User: The target is an anti-sigma factor antagonist from Candidatus Omnitrophota. The site is a largely helical surface mixing hydrophobic and charged side chains, and the binder is a 75-residue helical minibinder.

Target: MHVAITEHSGVTVINIKGDIDINNSPEMKKFFDQVVREKRDKVLINLELVDYVDSSGLATLVEIYKKLRVYGGKLKLAKLSLKVKGLFEITKLNKLFDIVETESELYNFS

Starting binder: NEDEEDEEEDLKIIAELIDLFIRLLRLVKKNGGEGEEELEKVIDKMIKVILAENVPEGFEEFLEELVELIESLEQ

This is the structural model for those sequences.
């Protein structure tokens, strides 16, 4: 798993490549906690290159969502693969997260 | 670090809840959607539990409810 943090138009972009599971969710959490410590107000997690997420990965995503809410930060999840999108739909976590696909949706947090 | 250990424990609890919930959702789908109305009520409770800053009162009873529903659908 590889994580890269970039910035685009005032939005903090967390780019993840590879599968997310119990073995690497703690590493991903360290990057999420860095973003929260910096009090970033607009966070986009790019999941385009993620083909698999297990329950530990989902819980870690819920955690950053909750931590951002403490100070009014906003979270989007972007470009879910069909398999990962199906997992969010099955779990109904798509009701919780702002999931976006198109370029016009990615960086518009208003 | 005591705060980091508490967060790690909370993450494990949330992950276990999500695992149980995934299992329940797949069973309801396999059974042709029988129990879907009860499932929707459980979904709302699950979302409220995972969004809560503290483990809510009645959480263990909620877990027991999930396990019982899973067992009933597995038969």
């Amino acid at each position: 798993m590889h994580v890269a943090i970039t910035e685009h138009s005032g939005v903090t972009v967390i780019n993840i490549k590879g599968d997310i599971d119990i073995n690497n969710s703690p590493e991903m959490k360290k990057f999420f906690d860095q973003v929260v410590r910096e009090k970033r107000d607009k966070v986009l997690i790019n999941l385009e290159l993620v083909d698999y997420v297990d329950s530990s990965g989902l819980a870690t995503l819920v955690e950053i969502y909750k931590k951002l809410r403490v100070y009014g930060g906003k979270l989007k999840l972007a470009k879910l693969s069909l398999k990962v999108k199906g997992l969010f739909e099955i779990t109904k976590l798509n009701k919780l997260f702002d999931i976006v696909e198109t370029e016009s949706e990615l960086y518009n947090f208003s | 670090n005591e705060d980091e250990e508490d967060e790690e424990e909370d993450l494990k609890i949330i992950a276990e809840l999500i695992d149980l919930f995934i299992r329940l959702l797949r069973l309801v789908k396999k059974n042709g959607g029988e129990g879907e109305e009860e499932l929707e009520k459980v979904i709302d409770k699950m979302i409220k539990v995972i969004l809560a800053e503290n483990v809510p009162e009645g959480f263990e009873e909620f877990l027991e409810e999930l396990v019982e529903l899973i067992e009933s659908l597995e038969q």

How are mutations to the binder judged?

Advisor: Each design is compared with the baseline, the best one so far. All structures and outcomes here come from computation, with no measured affinities behind them.

User: Give me a call on isoleucine 18 to threonine with glutamate 40 to arginine: keep, cut, or indifferent?

Advisor: Cut; predicted binding worsens, and the complex cannot be modelled reliably. Ile18, in the first helix, rests against the target's Ser55, Leu58 and Ala59, while Glu40 has no lasting contact. Smaller, polar threonine may fill that patch poorly, though the arginine could contribute.

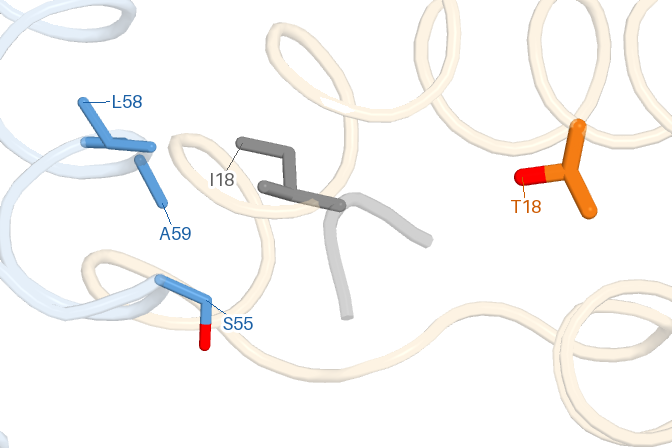
Isoleucine 18 to threonine, overlaid on the baseline's pose, with the old side chain gray, the new one orange and target Ser55, Leu58 and Ala59 blue. Only one of the repeated predictions is pictured each time, with dashes for its possible hydrogen bonds; the text goes by what most predictions agree on, which may be fewer bonds.

User: Give a verdict on lysine 30 to alanine: tighter, looser, or same binding?

Advisor: About the same, as modelled. Neither side chain engages the target from this first-helix position.

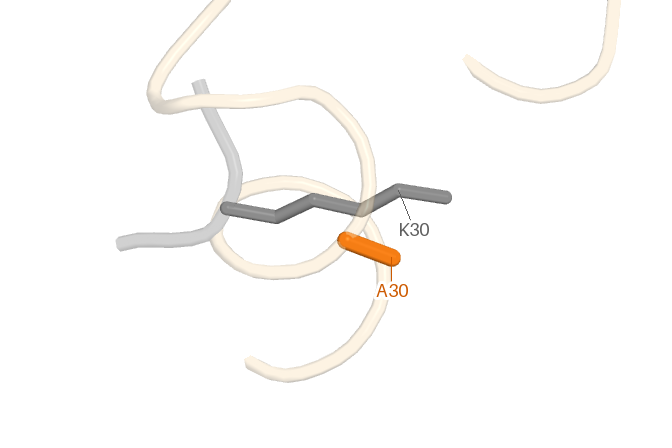
Lysine 30 to alanine, with no target residue close enough to draw.

User: Does aspartate 19 to asparagine weaken binding?

Advisor: No, predicted binding looks unaffected. Aspartate grazes the target's Ser55 and asparagine sits more firmly against it, so the charge seems dispensable.

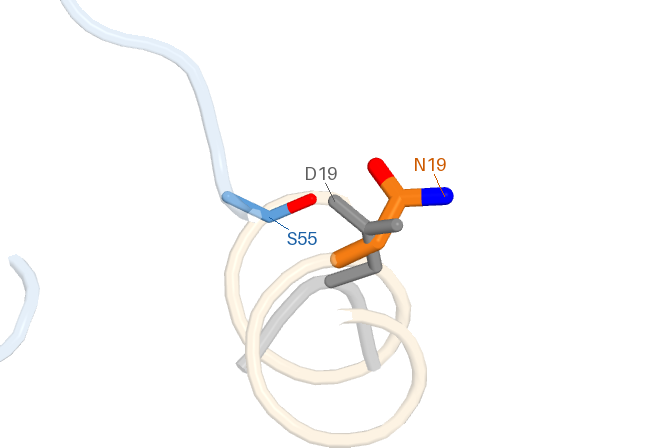
Aspartate 19 to asparagine beside target Ser55.

User: Can I order glutamate 40 to proline without worrying about losing binding?

Advisor: Yes, binding is expected to improve, and this becomes the baseline. Neither residue holds a contact with the target from this spot in the second helix, so contacts don't explain the gain.

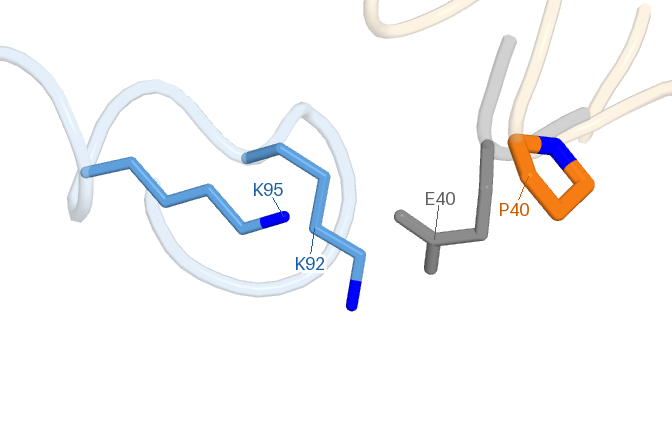
Glutamate 40 to proline, with target Lys92 and Lys95.

User: What's your call on glutamate 7 to aspartate with isoleucine 14 to valine?

Advisor: Indifferent; predicted binding is flat. Glu7 forms salt bridges with the target's Lys29 and Lys67, close to its acidic Asp33 and Glu63. The shorter aspartate keeps the Lys67 bridge and remains near Glu63. Valine, like isoleucine, touches target Ala59. The baseline stays.

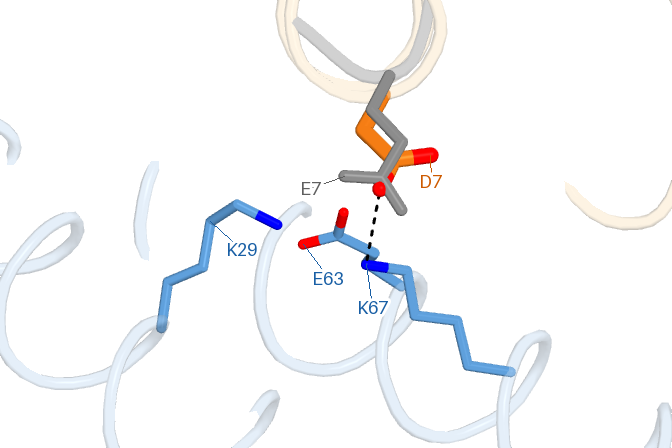
Glutamate 7 to aspartate, with target Lys29, Glu63 and Lys67.

User: Tighter, looser, or the same for isoleucine 47 to lysine with alanine 52 to glutamine?

Advisor: Much looser in the prediction, with no dependable pose. Ile47 skims the target's Leu93, and Ala52, in a loop, hydrogen-bonds to target Lys66 through the backbone. A charge beside leucine could be costly, but so could a bulkier loop residue.

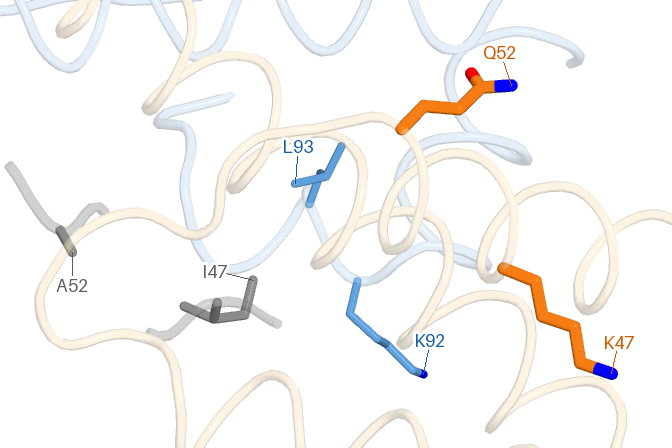
Isoleucine 47 to lysine and alanine 52 to glutamine, overlaid on the baseline's pose near target Lys92 and Leu93.

User: Does methionine 46 to tyrosine weaken binding?

Advisor: No, it strengthens predicted binding and joins the baseline. Methionine, in the second helix, only brushes the target's Thr91. Tyrosine lies against that residue and hydrogen-bonds to its backbone, plausibly benefiting from both ring and hydroxyl. The binder's Asp19 also gains a hydrogen bond to target Ser55, and its Phe21 reaches target Lys92.

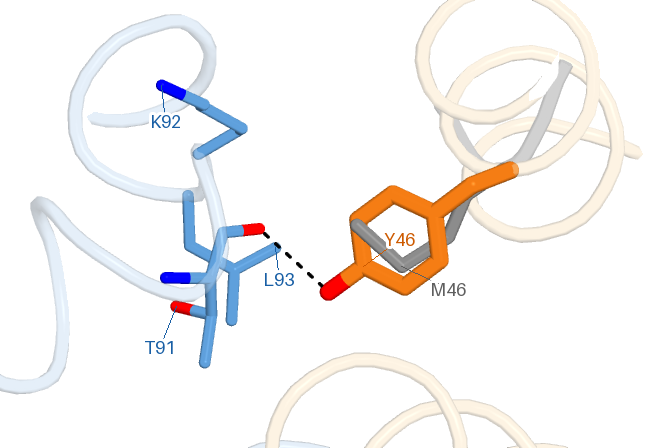
Methionine 46 to tyrosine, with target Thr91, Lys92 and Leu93.

User: Can I safely order phenylalanine 21 to tyrosine with isoleucine 50 to glutamine?

Advisor: No, predicted binding drops. Tyrosine keeps phenylalanine's contact with target Thr91 but loses Lys92. Glutamine retains the backbone hydrogen bond to target Lys66 but leaves Val62 for Leu93. The binder's Val49 adds a backbone bond to Lys66. Lost hydrophobic packing may be the cost, though neither mutation is isolated.

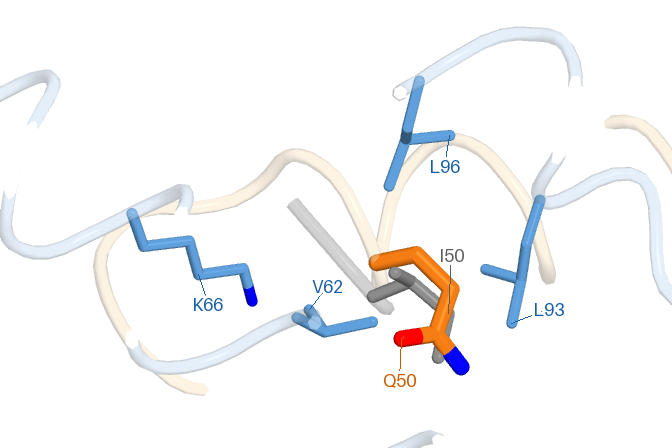
Isoleucine 50 to glutamine, with target Val62, Lys66, Leu93 and Leu96.

User: Keep, cut, or indifferent on tyrosine 46 to asparagine?

Advisor: Cut; predicted binding worsens sharply, and no trustworthy pose emerges. Asparagine can form hydrogen bonds, but it is probably too short to replace tyrosine's bond and packing at the target's Thr91.

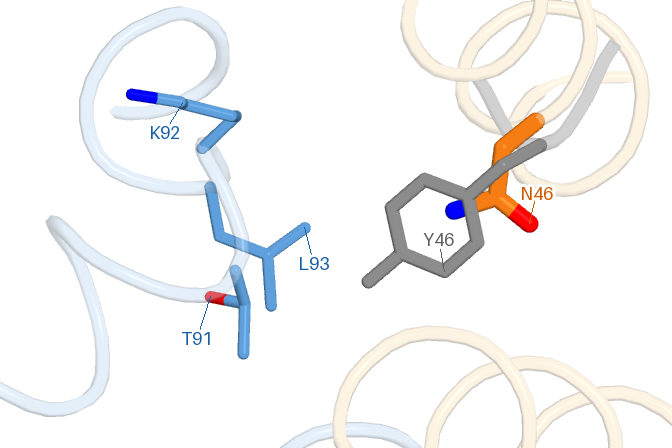
Tyrosine 46 to asparagine, with target Thr91, Lys92 and Leu93.

User: What's the verdict on leucine 11 to isoleucine with leucine 51 to tyrosine?

Advisor: Much the same predicted binding. Ile11 keeps the target's Lys29 and Glu63 but loses Ala59. Tyr51 stays against target Leu96, trading a backbone bond with Arg69 for hydrogen bonds to the backbone of Lys92 and Leu96. The binder's Tyr46 gains target Lys92, while its Ile50 leaves target Val62. These changes may cancel, and neither mutation is kept.

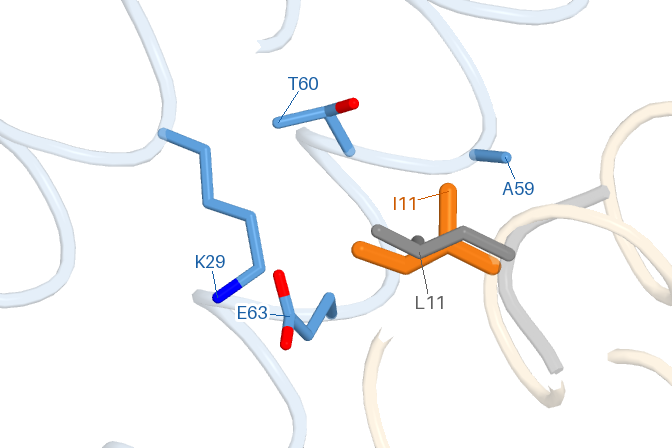
Leucine 11 to isoleucine, with target Lys29, Ala59, Thr60 and Glu63.

User: Does isoleucine 22 to alanine with leucine 25 to threonine weaken binding?

Advisor: No, predicted binding is far stronger, and both enter the baseline. Ile22 presses on the target's Thr91, whereas alanine just grazes Ile90 and Thr91. Thr25 keeps leucine's contact with target Ile90 and adds a hydrogen bond to its backbone.

Smaller side chains may let the first helix settle closer: the binder's Ile14 now reaches target Val62, and its Ile18 reaches Thr91 and Leu93, although its Phe21 loses Thr91. The credit belongs to the pair.

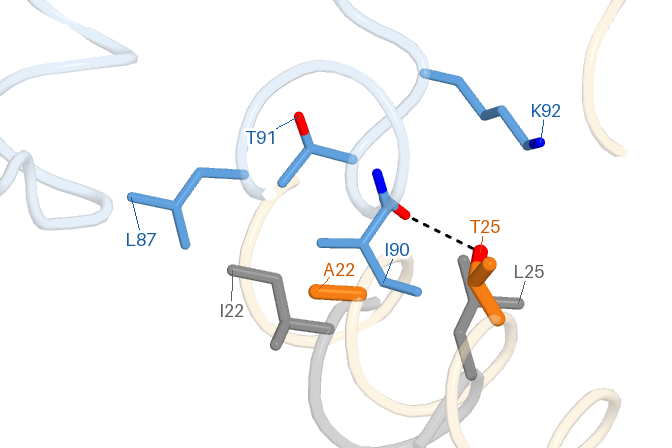
Isoleucine 22 to alanine and leucine 25 to threonine, with target Leu87, Ile90, Thr91 and Lys92.

User: Can I order glutamate 7 to lysine with leucine 51 to histidine without losing binding?

Advisor: No, binding is expected to fall steeply. Lys7 loses both salt bridges and may be repelled by the target's Lys29 and Lys67. His51 keeps target Leu96, loses Tyr65 and makes a backbone bond to Arg69. The binder's Ile14, Ala15 and Ile18 each shed a contact, though its Phe21 regains one. I suspect the charge reversal, but histidine may share the blame.

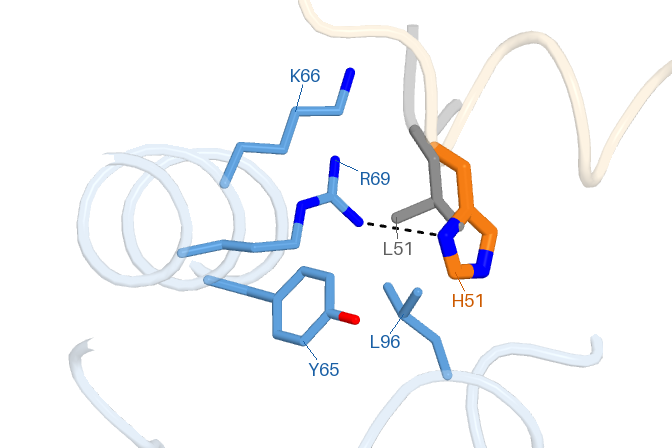
Leucine 51 to histidine, with target Tyr65, Lys66, Arg69 and Leu96.

User: Give me a call on aspartate 6 to lysine with phenylalanine 21 to alanine.

Advisor: Keep; predicted binding improves, making this the baseline. Position 6 has no stable contact either way. Phe21 leans on the target's Lys92, while alanine only skims Ile90 and Thr91. The binder's Leu51 gains a backbone bond to target Arg69, and its Tyr46 loses packing against Thr91. Removing the ring may ease the fit, but the charge change could also matter.

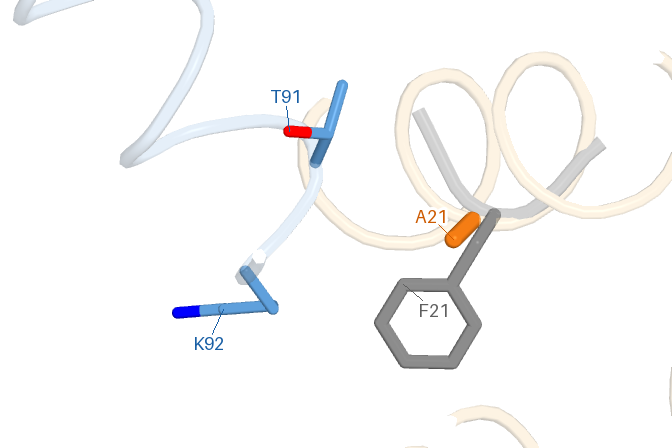
Phenylalanine 21 to alanine, with target Thr91 and Lys92.

User: And your verdict on arginine 26 to methionine with leucine 51 to threonine?

Advisor: The same, by prediction. Methionine lies against the target's Ile90 as arginine does. Threonine gives up packing on target Tyr65 and Lys66 but keeps Leu96 and the backbone bond to Arg69, which apparently suffices. The baseline stands.

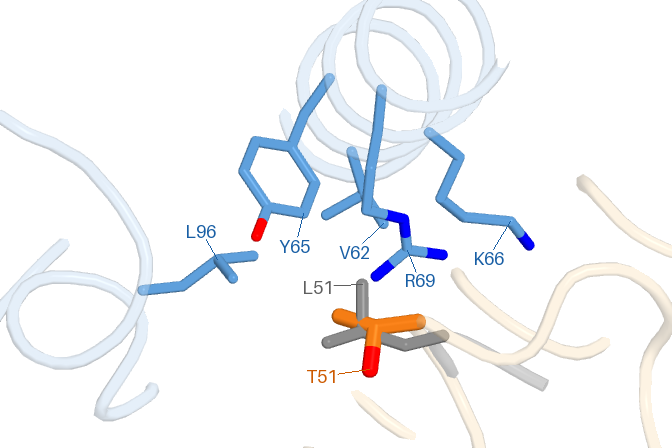
Leucine 51 to threonine, with target Tyr65, Lys66, Arg69 and Leu96.

User: Does aspartate 10 to asparagine with alanine 21 to glutamine weaken binding?

Advisor: Yes, severely in the prediction, which gives no reliable pose. Asp10 has no persistent contact, and Ala21 lies just off the target's Ile90 and Thr91. Glutamine may crowd that spot or bury a polar group, though the asparagine cannot be ruled out.

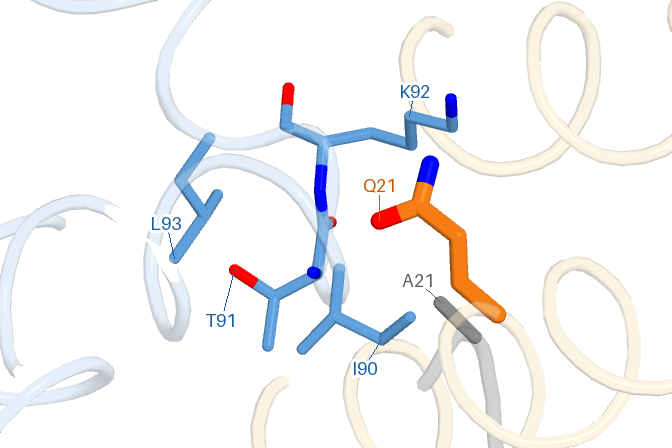
Alanine 21 to glutamine, overlaid on the baseline's pose near target Ile90, Thr91, Lys92 and Leu93.

User: Is arginine 26 to serine with lysine 29 to isoleucine safe to order?

Advisor: Yes, binding is expected to hold steady, leaving the baseline unchanged. Serine reduces arginine's packing on target Ile90 to a light touch, and binder position 29 grazes Ile90 either way. The binder's Leu51 loses its bond to target Arg69, at little apparent cost.

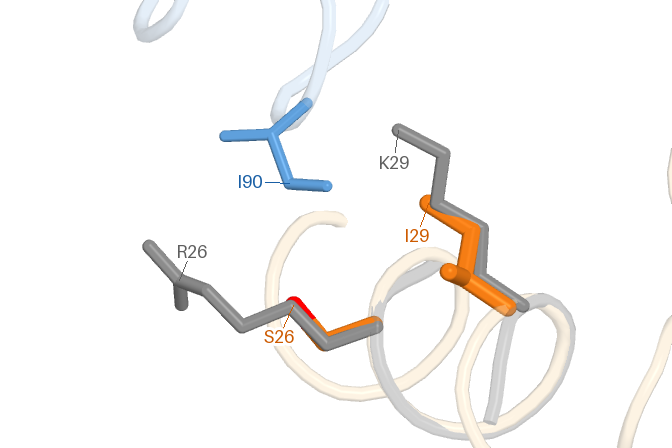
Arginine 26 to serine and lysine 29 to isoleucine, with target Ile90.

User: Keep, cut, or indifferent on leucine 66 to glutamine?

Advisor: Cut; predicted binding worsens. Neither residue engages the target from this position in the third helix. The binder's Leu51 loses its bond to target Arg69, but that also happens in the previous design without harm. Glutamine might instead disturb the binder's own packing.

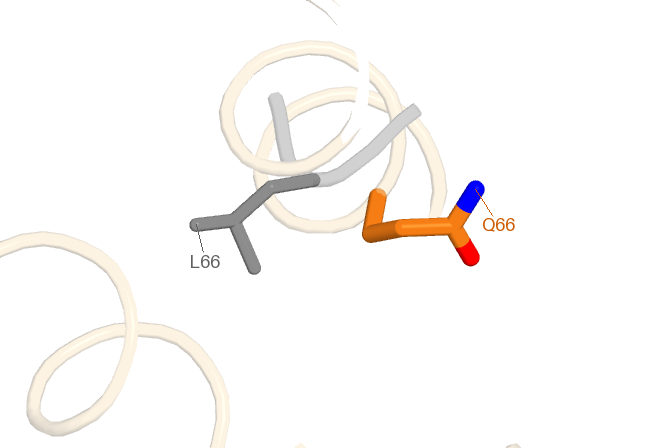
Leucine 66 to glutamine, with the earlier binder overlaid on the new pose and no target residue close enough to draw.

User: Which design comes out best, and what does this target want?

Advisor: The best carries Lys6, Ala21, Ala22, Thr25, Pro40 and Tyr46, and its confidently modelled interface is predicted to bind far better than the starting one.

Final binder: NEDEEKEEEDLKIIAELIDLAARLTRLVKKNGGEGEEELPKVIDKYIKVILAENVPEGFEEFLEELVELIESLEQ

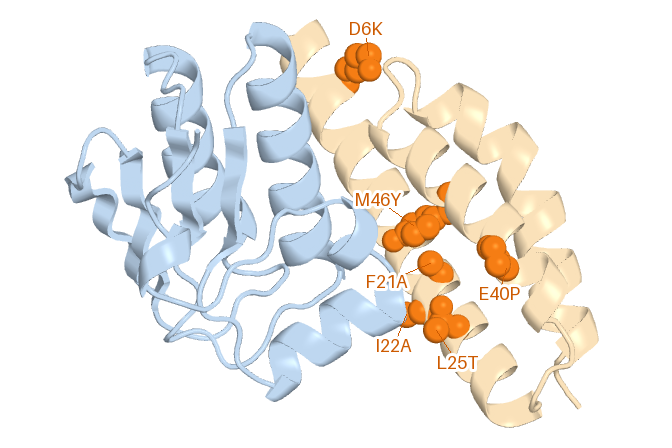
The final complex, with the target pale blue, the binder pale orange and the mutated side chains as orange spheres.

The predictions favor hydrophobic side chains at binder positions 11, 14, 18 and 50, covering the target's surface around Leu58, Ala59 and Val62. They favor an acid at binder position 7, facing target Lys29 and Lys67, and backbone hydrogen bonds from binder positions 50 and 52 to target Lys66.

Around the target's Ile90 and Thr91, they favor small binder residues at 21 and 22, with Thr25 and Tyr46 hydrogen-bonding to the target's backbone. Pro40 helps for unclear reasons, and binder positions 19, 26, 29, 30 and 51 tolerate some variation.

In the binder, the predictions argue against asparagine at 46 and glutamine at 66. Less certainly, because these come paired with other mutations, they disfavor lysine at 7 or 47, threonine at 18, and glutamine at 21 or 50.